Target, GTP cyclohydrolase from Actinomycetes: MFLLLLHYDDGVLGELDALIPEHYAYVDRHMEAGTFLLTARRDPRVGGVILADGTDRARIEEITAEDPFLRTGRVRYEIIAIEPTRSALAGITV

Starting nanobody, numbered sequentially along its chain: QVQLVETGGGLVQPGGSLRLSCAASGFTGPIYGSGWARQVPGKGLEWVSYIYSSGDIYYQDSVKGRFTISRDNAKSTVYLQMNSLKPEDTAVYYCATISFDSSRGIVELSWGQGTQVTVSS

Computed backbone of the complex, before any changes:
């Protein structure tokens, strides 16, 4: 399982807002595939968070590289491998 | 540090051809996508073409049928074949890659320094 942290450069929010339809289409494809389990906007809006299922790190890297937000050159994905220890959420294998 | 080196720019007459090359080095993980953007004088940066890790390809409408993107994964190199060049294609062409930095755990886009393409009679 992976925690995906999106990091935004300062002043990019207007450019990201123009890309939201493409970004949500990307997110929805991977939610329908069962890879993305949860997506969230950070508050304040300096990035985002995605909880991703799977064990193949190279596949998760490939999936994150598909995000239209990366084409701005002002967004980065940080990929953190995690092992769930407890969950109140359905669909999480502990 | 990822470094991208563009070559193949220059001065060409309308209707001519150029082939751009972009060699990537200094990466610590896989490259997941590569492409070309251009800075047209007096305009913003615009994407020209991009090849995804899946092999899917994007072309801007104004270059479709004239430009061809290709890659050589063994050489970490991406190419842009530009045929039937027009004065409107005059720009600085930048190579870009999306890659994984294994030391930071980060997926991000990197830019080259650019190569000038001038189409003039």
């Amino acid at each position: 399982m992976f925690l995906l942290l999106l990091h935004y450069d300062d002043g990019v929010l207007g450019e990201l807002d123009a890309l939201i339809p493409e970004h949500y289409a990307y997110v929805d494809r991977h939610m329908e595939a069962g890879t993305f389990l949860l997506t969230a906007r950070r508050d304040p809006r300096v990035g985002g968070v995605i909880l991703a299922d799977g064990t193949d790190r190279a596949r998760i890297e490939e999936i994150t590289a598909e995000d239209p937000f990366l084409r701005t050159g002002r967004v980065r994905y940080e990929i953190i491998a995690i092992e769930p220890t407890r969950s109140a959420l359905a669909g999480i294998t502990v | 540090q990822v470094q991208l080196v563009e070559t193949g720019g220059g001065l060409v007459q309308p209707g001519g051809s150029l082939r751009l090359s972009c060699a990537a080095s200094g990466f610590t993980g896989p490259i997941y996508g590569s492409g070309w953007a251009r800075q047209v004088p007096g305009k913003g940066l615009e994407w020209v073409s991009y090849i995804y890790s899946s092999g899917d390809i994007y072309y801007q409408d104004s270059v479709k049928g004239r430009f061809t993107i290709s890659r050589d994964n063994a050489k970490s190199t991406v190419y842009l074949q530009m045929n039937s060049l027009k004065p409107e294609d005059t720009a600085v062409y930048y190579c870009a890659t999306i890659s994984f930095d294994s030391s930071r755990g980060i997926v991000e886009l990197s830019w080259g320094q650019g190569t000038q393409v001038t189409v003039s009679s």

All structures, and all verdicts on whether a mutation helped binding, were computed rather than measured.

## G105H

When G105H was modeled, the complex with the target was stabilized, and this mutant became the baseline. Position 105, in CDR3, made the same backbone-to-backbone hydrogen bond with target I79 before and after, while binder E108 lost its packing against target R76. The contacts did not explain the gain, although replacing a flexible glycine may have steadied the loop.

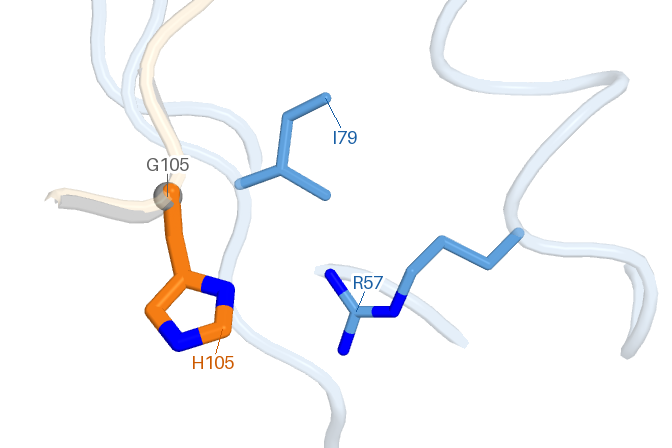
G105H beside target R57 and I79, with the old residue in gray, the new side chain in orange and target residues in blue. These views use one predicted model apiece and draw its polar contacts as dashes; only those that persist from model to model count as bonds in the text.

## E108R

The sequence containing E108R was predicted to bind the target far more loosely. E108, in CDR3, had only grazed target L70 and R76, yet the mutant could not be placed reliably on the target. Putting a positive charge near R76 may have caused repulsion.

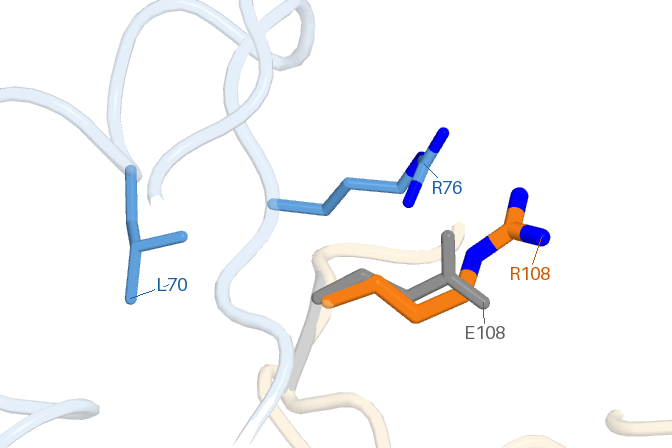
E108R with target L70 and R76.

## H105S

For predicted binding, H105S was neutral, and the baseline kept histidine. Serine preserved the backbone hydrogen bond to target I79. Since that bond uses no side-chain atoms, the histidine ring appeared dispensable.

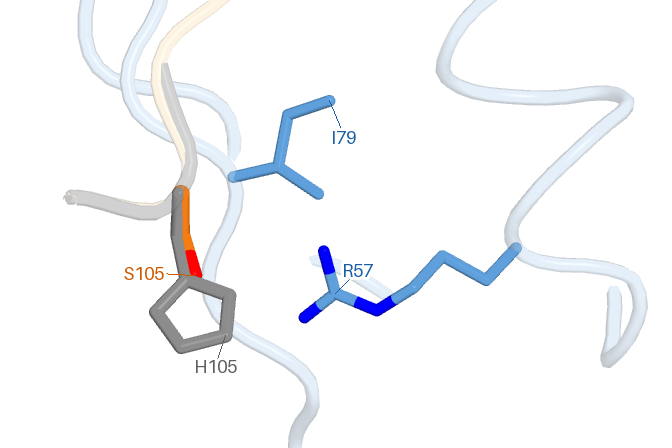
H105S with target R57 and I79.

## F100L + H105S + E108R

Introduced together, F100L + H105S + E108R were a setback for predicted binding. In CDR3, L100 packed against target E61 as phenylalanine had, S105 kept the bond to target I79, and R108 lay against target R76. In CDR2, Y52 lost its hydrogen bond to target R71, and S53 lost its hold on target E62. E108R was the likeliest cause, given its effect alone.

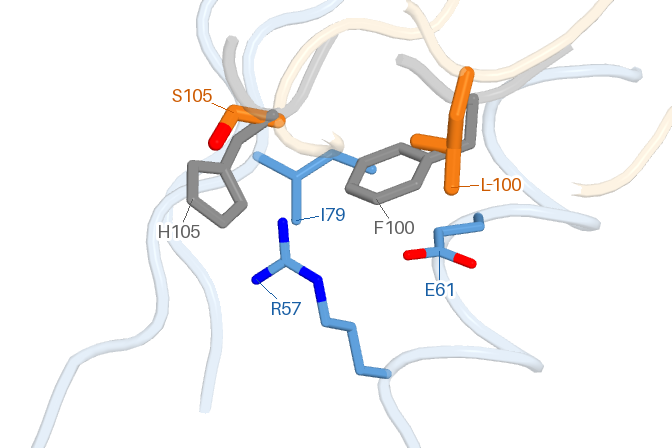
H105S and F100L with target R57, E61 and I79.

## F100L

When F100L was modeled alone, the stability of the complex was essentially unaffected, and the baseline stayed. Leucine still packed on target E61, so an aromatic ring seemed unnecessary. Binder H105 gained packing and a hydrogen bond with target R57, while binder R104 approached the like charge of target R76. Binder Y32, Y52 and S53 lost their hydrogen bonds to target E61, R71 and E62, respectively.

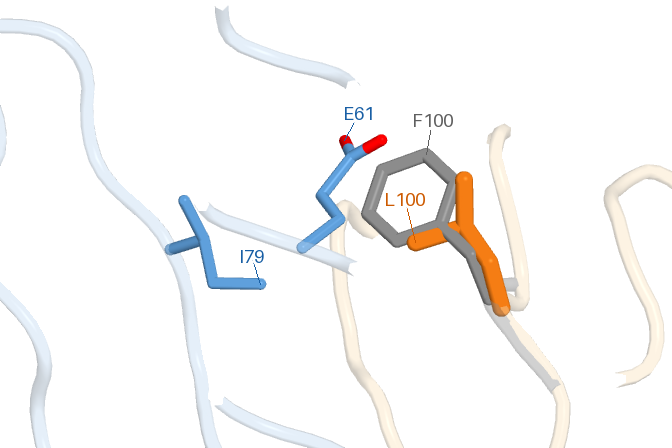
F100L with target E61 and I79.

## Y32M + F100L + L109V

The sequence containing Y32M + F100L + L109V was predicted to bind more loosely. In CDR1, methionine retained the packing on target E61, E62 and A65 but lacked tyrosine's hydrogen bond to E61. L100 stayed on E61, and V109, in CDR3, kept target G73 while trading target R71 for L70.

Binder Y50 and Y58 gained contacts with R71, but binder W47 lost its bond to the R71 backbone and S53 left target E62. As F100L had been neutral alone, suspicion fell on the other two mutations, which could not be separated.

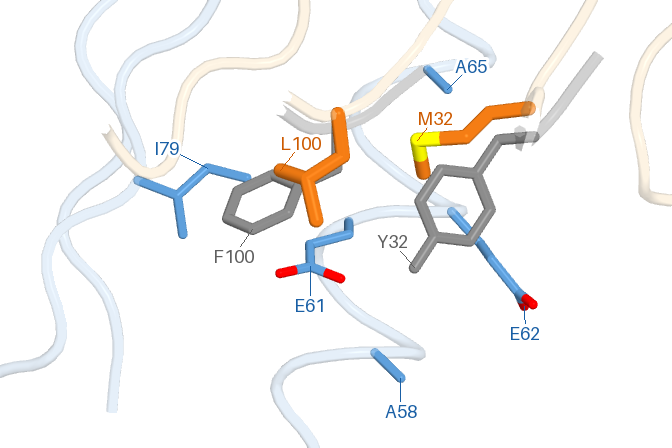
Y32M and F100L with target E61, E62 and A65.

## I106F

For binding to the target, I106F was computed to be detrimental. This CDR3 isoleucine had packed on R76 and E78 of a target strand. Phenylalanine kept both and reached target H7, but binder L109 lost contact with target R71. The ring may have fitted less comfortably than isoleucine, whose branched side chain suits an extended backbone.

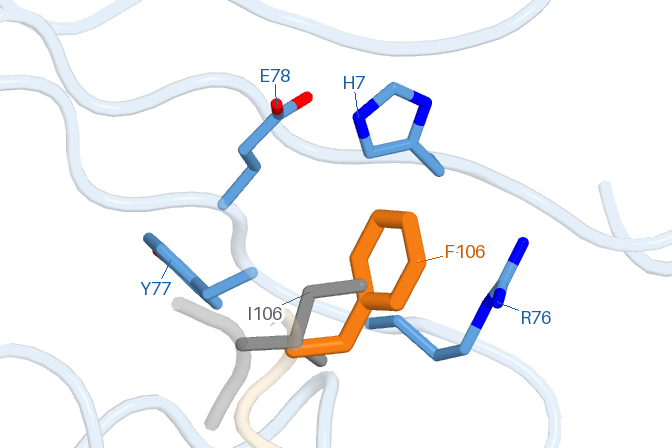
I106F with target H7, R76 and E78.

## I98A + F100Y + V107L

Introduced into CDR3, I98A + F100Y + V107L set back predicted binding. I98 had packed on target A65 and L70, whereas alanine made no lasting contact. Y100 stayed on target E61, added packing on I79 and hydrogen-bonded to R57. L107 kept valine's packing on target E61 and A65 and its backbone bond to Y77, and added L70.

Binder E108 regained target R76, while Y52 lost its bond to target R71 and S53 its packing on target E62. The missing hydrophobic bulk at 98 was a plausible cause, though it was not isolated.

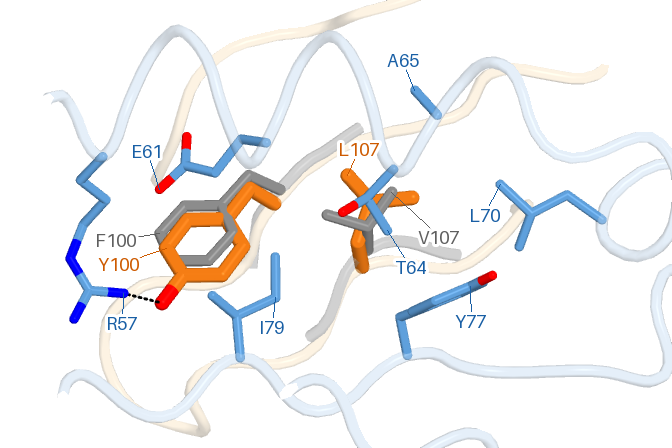
V107L and F100Y with target R57, E61, A65, L70, Y77 and I79.

## P30Y + I98Q + V107E

When P30Y + I98Q + V107E was modeled, the complex was severely destabilized, with no trustworthy binding mode. P30, in CDR1, had scarcely reached target E61, but I98 and V107 had both covered target A65. Polar replacements probably suited that nonpolar spot poorly, and E107 may also have repelled target E61.

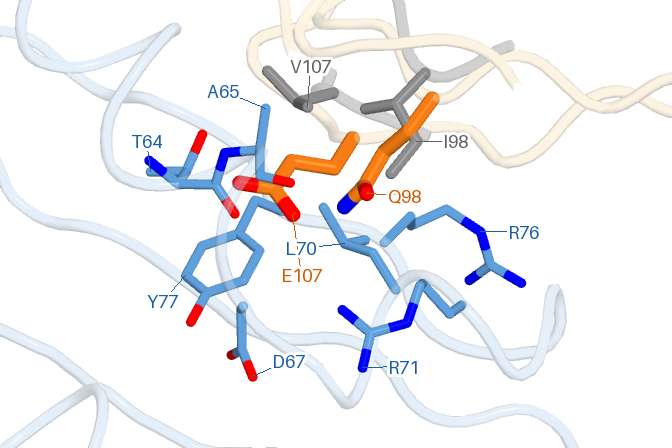
V107E and I98Q, laid onto the baseline's pose, with target A65, L70 and Y77.

## Y32S

The sequence containing Y32S was predicted to bind far more loosely, and its position on the target became uncertain. Y32 had lain across E61, E62 and A65 of a target helix while hydrogen-bonding to E61. Serine also has a hydroxyl, but presumably lacked the reach and surface to do either job.

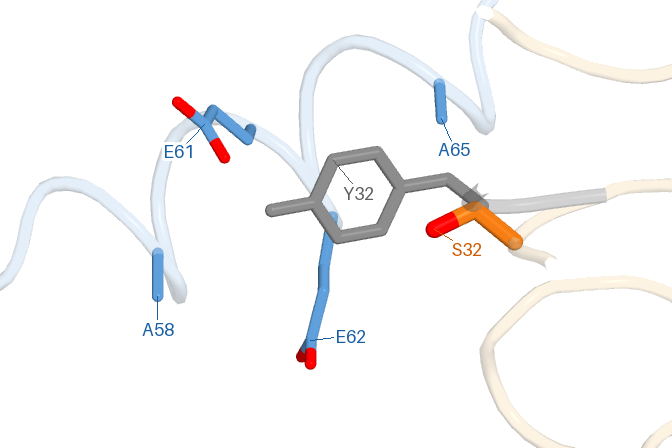
Y32S with target E61, E62 and A65.

## I106D

For predicted binding, I106D was strongly detrimental. Isoleucine had rested against target R76 and E78, and no dependable complex emerged with aspartate. Charged target residues also offer nonpolar stems for packing. Aspartate probably sacrificed that packing and may have repelled E78, despite the nearby arginine.

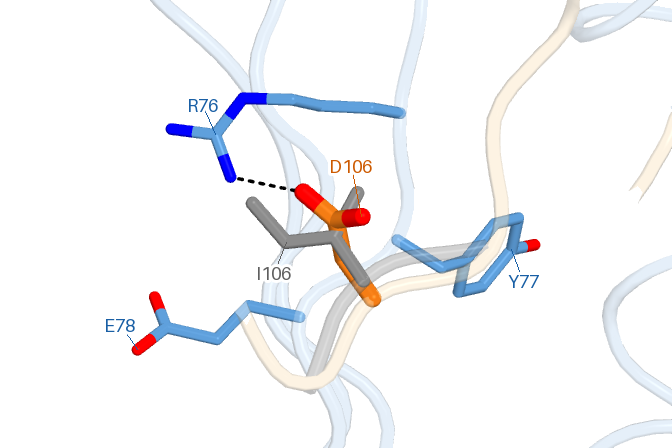
I106D with target R76, Y77 and E78.

## Y52F + F100L + H105S

Introduced together, Y52F + F100L + H105S improved predicted binding, and all three entered the baseline. F52 packed against target R71 instead of hydrogen-bonding to it, and binder Y50 joined it there. L100 stayed on target E61, while S105 kept its backbone bond to target I79 and added a hydrogen bond to R57.

Binder Y32 lost its bond to target E61, and S53 its contacts with target E62. F100L and H105S had each been neutral, which pointed toward Y52F, but the gain could have required the combination.

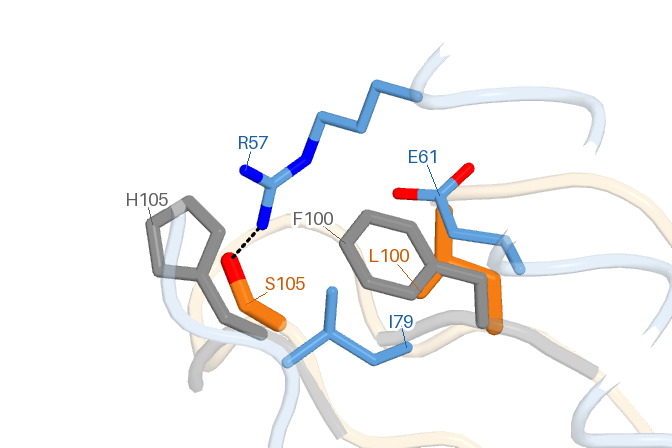
H105S and F100L with target R57, E61 and I79.

## F52Y + I98A + V107L

When F52Y + I98A + V107L was modeled, the complex was greatly destabilized. The restored tyrosine made no consistent target contact, and A98 merely brushed target A65, leaving L70. L107 kept target A65 and the backbone bond to Y77, and added E61 and I79.

Binder Y32, S53 and R104 gained hydrogen bonds, but Y50, S105 and L109 lost contacts with target R71, R57 and G73, respectively. The new bonds apparently could not make up for the lost packing.

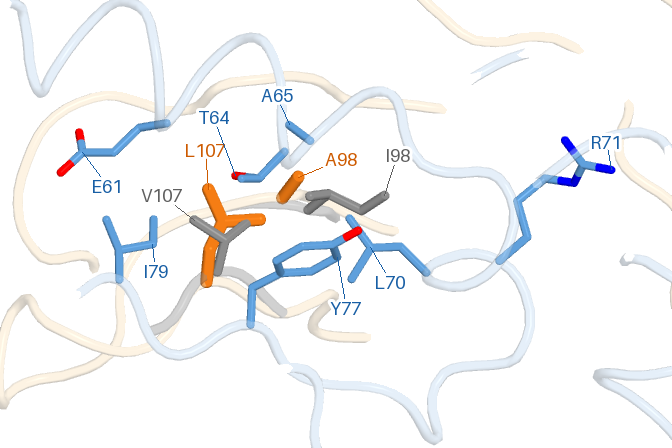
V107L and I98A with target E61, A65, L70, Y77 and I79.

## E108R in the F52 background

The sequence containing E108R was again predicted to bind more loosely, though the loss was milder than when it was first tried alone. Both glutamate and arginine packed on target R76. With the contact preserved, charge was the likely difference: glutamate complements R76, whereas arginine opposes it.

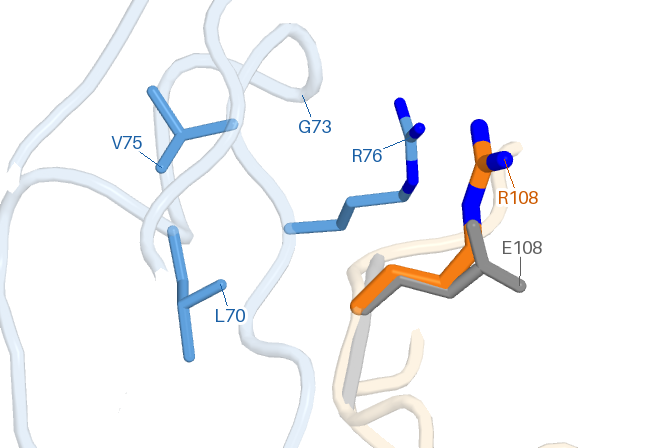
E108R with target L70, G73, V75 and R76.

## G33M

For predicted binding, G33M was beneficial, and it was carried into the baseline. This CDR1 glycine had made no persistent contact, but methionine packed against target R71. Binder F52 moved from R71 to target E66, Y50 gained a hydrogen bond to R71, and Y32 recovered its bond to target E61. The long, flexible side chain probably filled unused space beside the arginine.

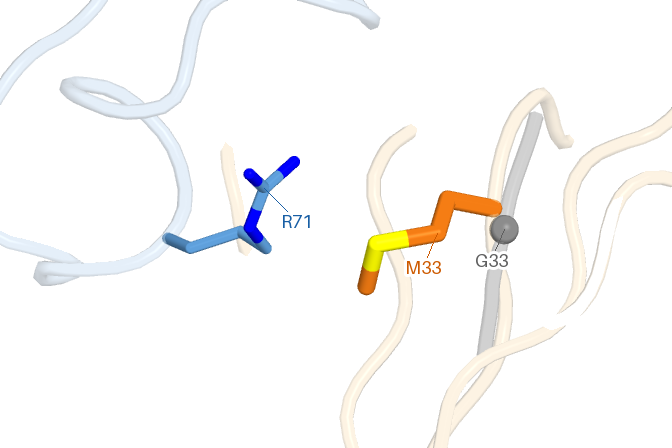
G33M with target R71.

## Y32D + S53H + L100E

Introduced into this binder, Y32D + S53H + L100E were a major setback for predicted binding, leaving no credible pose. Y32 and L100 had both packed on target E61, while S53 had only skimmed target E62. Two new carboxylates facing this acidic helix were probably repelled, and the tyrosine ring was gone too. The effect of S53H could not be distinguished.

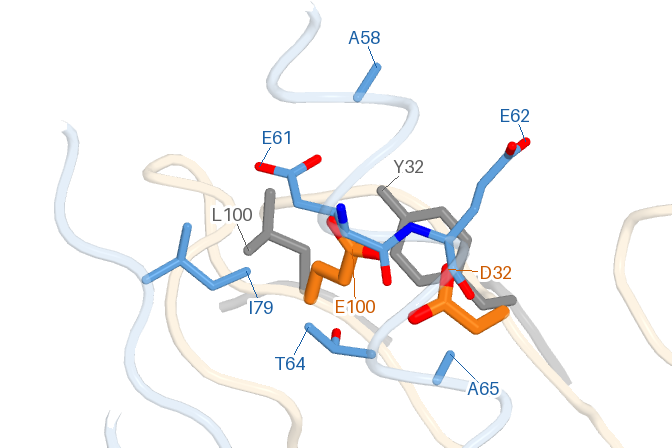
Y32D and L100E, laid onto the baseline's pose, with target E61, E62 and A65.

## V107L

When V107L was modeled alone, the complex was about as stable as before, and the baseline kept valine. Leucine preserved the backbone bond to target Y77 and the packing on A65, and added T64 and L70, while binder L109 lost target R71. This tolerance suggested that I98A, rather than V107L, had hurt the earlier mutants containing both, although their backgrounds differed.

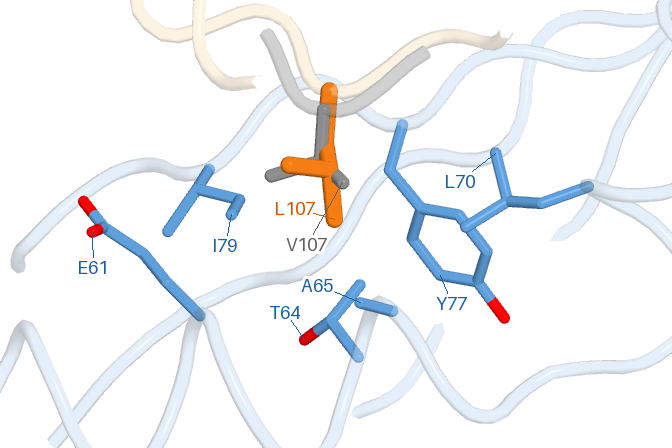
V107L with target T64, A65, L70 and Y77.

## Y32D + L100K + L109G

The sequence containing Y32D + L100K + L109G was predicted to bind far more loosely, without a well-defined pose. The mutations removed the tyrosine lying on target E61, E62 and A65, the leucine on E61, and the leucine covering target R71 and G73. Lysine might in principle pair with E61, but it did not rescue this combination.

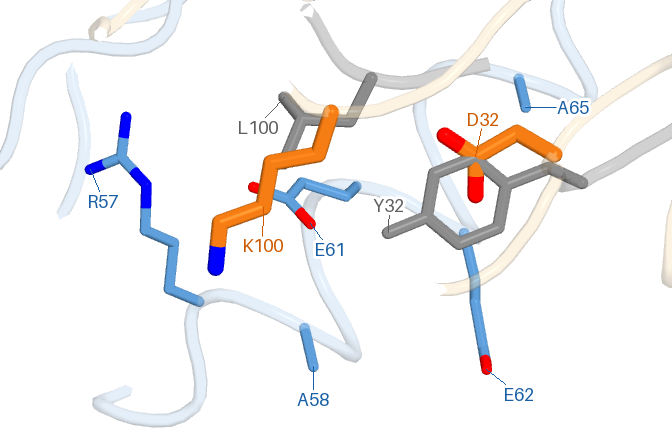
Y32D and L100K with target R57, E61, E62 and A65.

## F52K + L100K + V107D

For predicted binding, F52K + L100K + V107D was highly detrimental, and no convincing complex was obtained. F52 had packed on target E66, L100 on E61, and V107 on A65 while pairing with the Y77 backbone. Aspartate favors strands poorly and is costly to bury, so V107D was a reasonable suspect, but either lysine could have contributed.

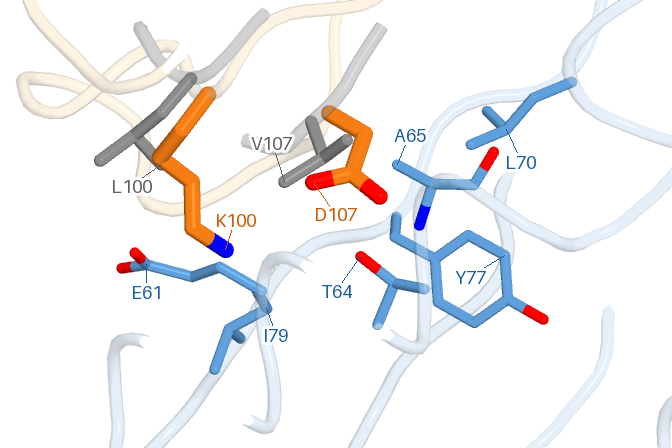
V107D and L100K, laid onto the baseline's pose, with target E61, A65 and Y77.

## The final design and the target's preferences

The best design carried G33M + Y52F + F100L + G105S. It was predicted to bind far better than the starting nanobody, with a confidently modeled interface.

Final sequence: QVQLVETGGGLVQPGGSLRLSCAASGFTGPIYMSGWARQVPGKGLEWVSYIFSSGDIYYQDSVKGRFTISRDNAKSTVYLQMNSLKPEDTAVYYCATISLDSSRSIVELSWGQGTQVTVSS

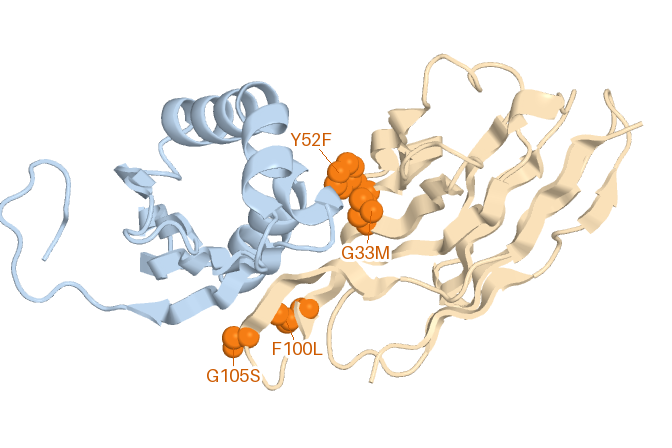
The final complex, with the target in pale blue, the binder in pale orange and the side chains that differ from the start as orange spheres.

The predictions favored covering the target's helical surface with large, uncharged side chains. Tyrosine suited binder position 32, across target E61, E62 and A65. Isoleucine at 98 covered target A65 and L70, and leucine or phenylalanine served at 100, against E61. Target R71 was best surrounded by binder M33, W47, Y50 and L109, with F52 alongside on target E66.

Along the target's strand, the models favored backbone hydrogen bonds from binder 105 and 107 to target I79 and Y77. Histidine or serine worked at 105, and valine or leucine at 107. Isoleucine was preferred at 106, over target R76 and E78, and glutamate at 108, where it formed a salt bridge with R76 in the final model.

The clearest things to avoid were serine at 32, aspartate or phenylalanine at 106, and arginine at 108. Evidence from combined mutations also argued against shrinking I98 or placing charges at 32, 52, 100 or 107. Although this target surface is rich in charged residues, the predictions mostly favored packing against them, with one complementary charge facing R76.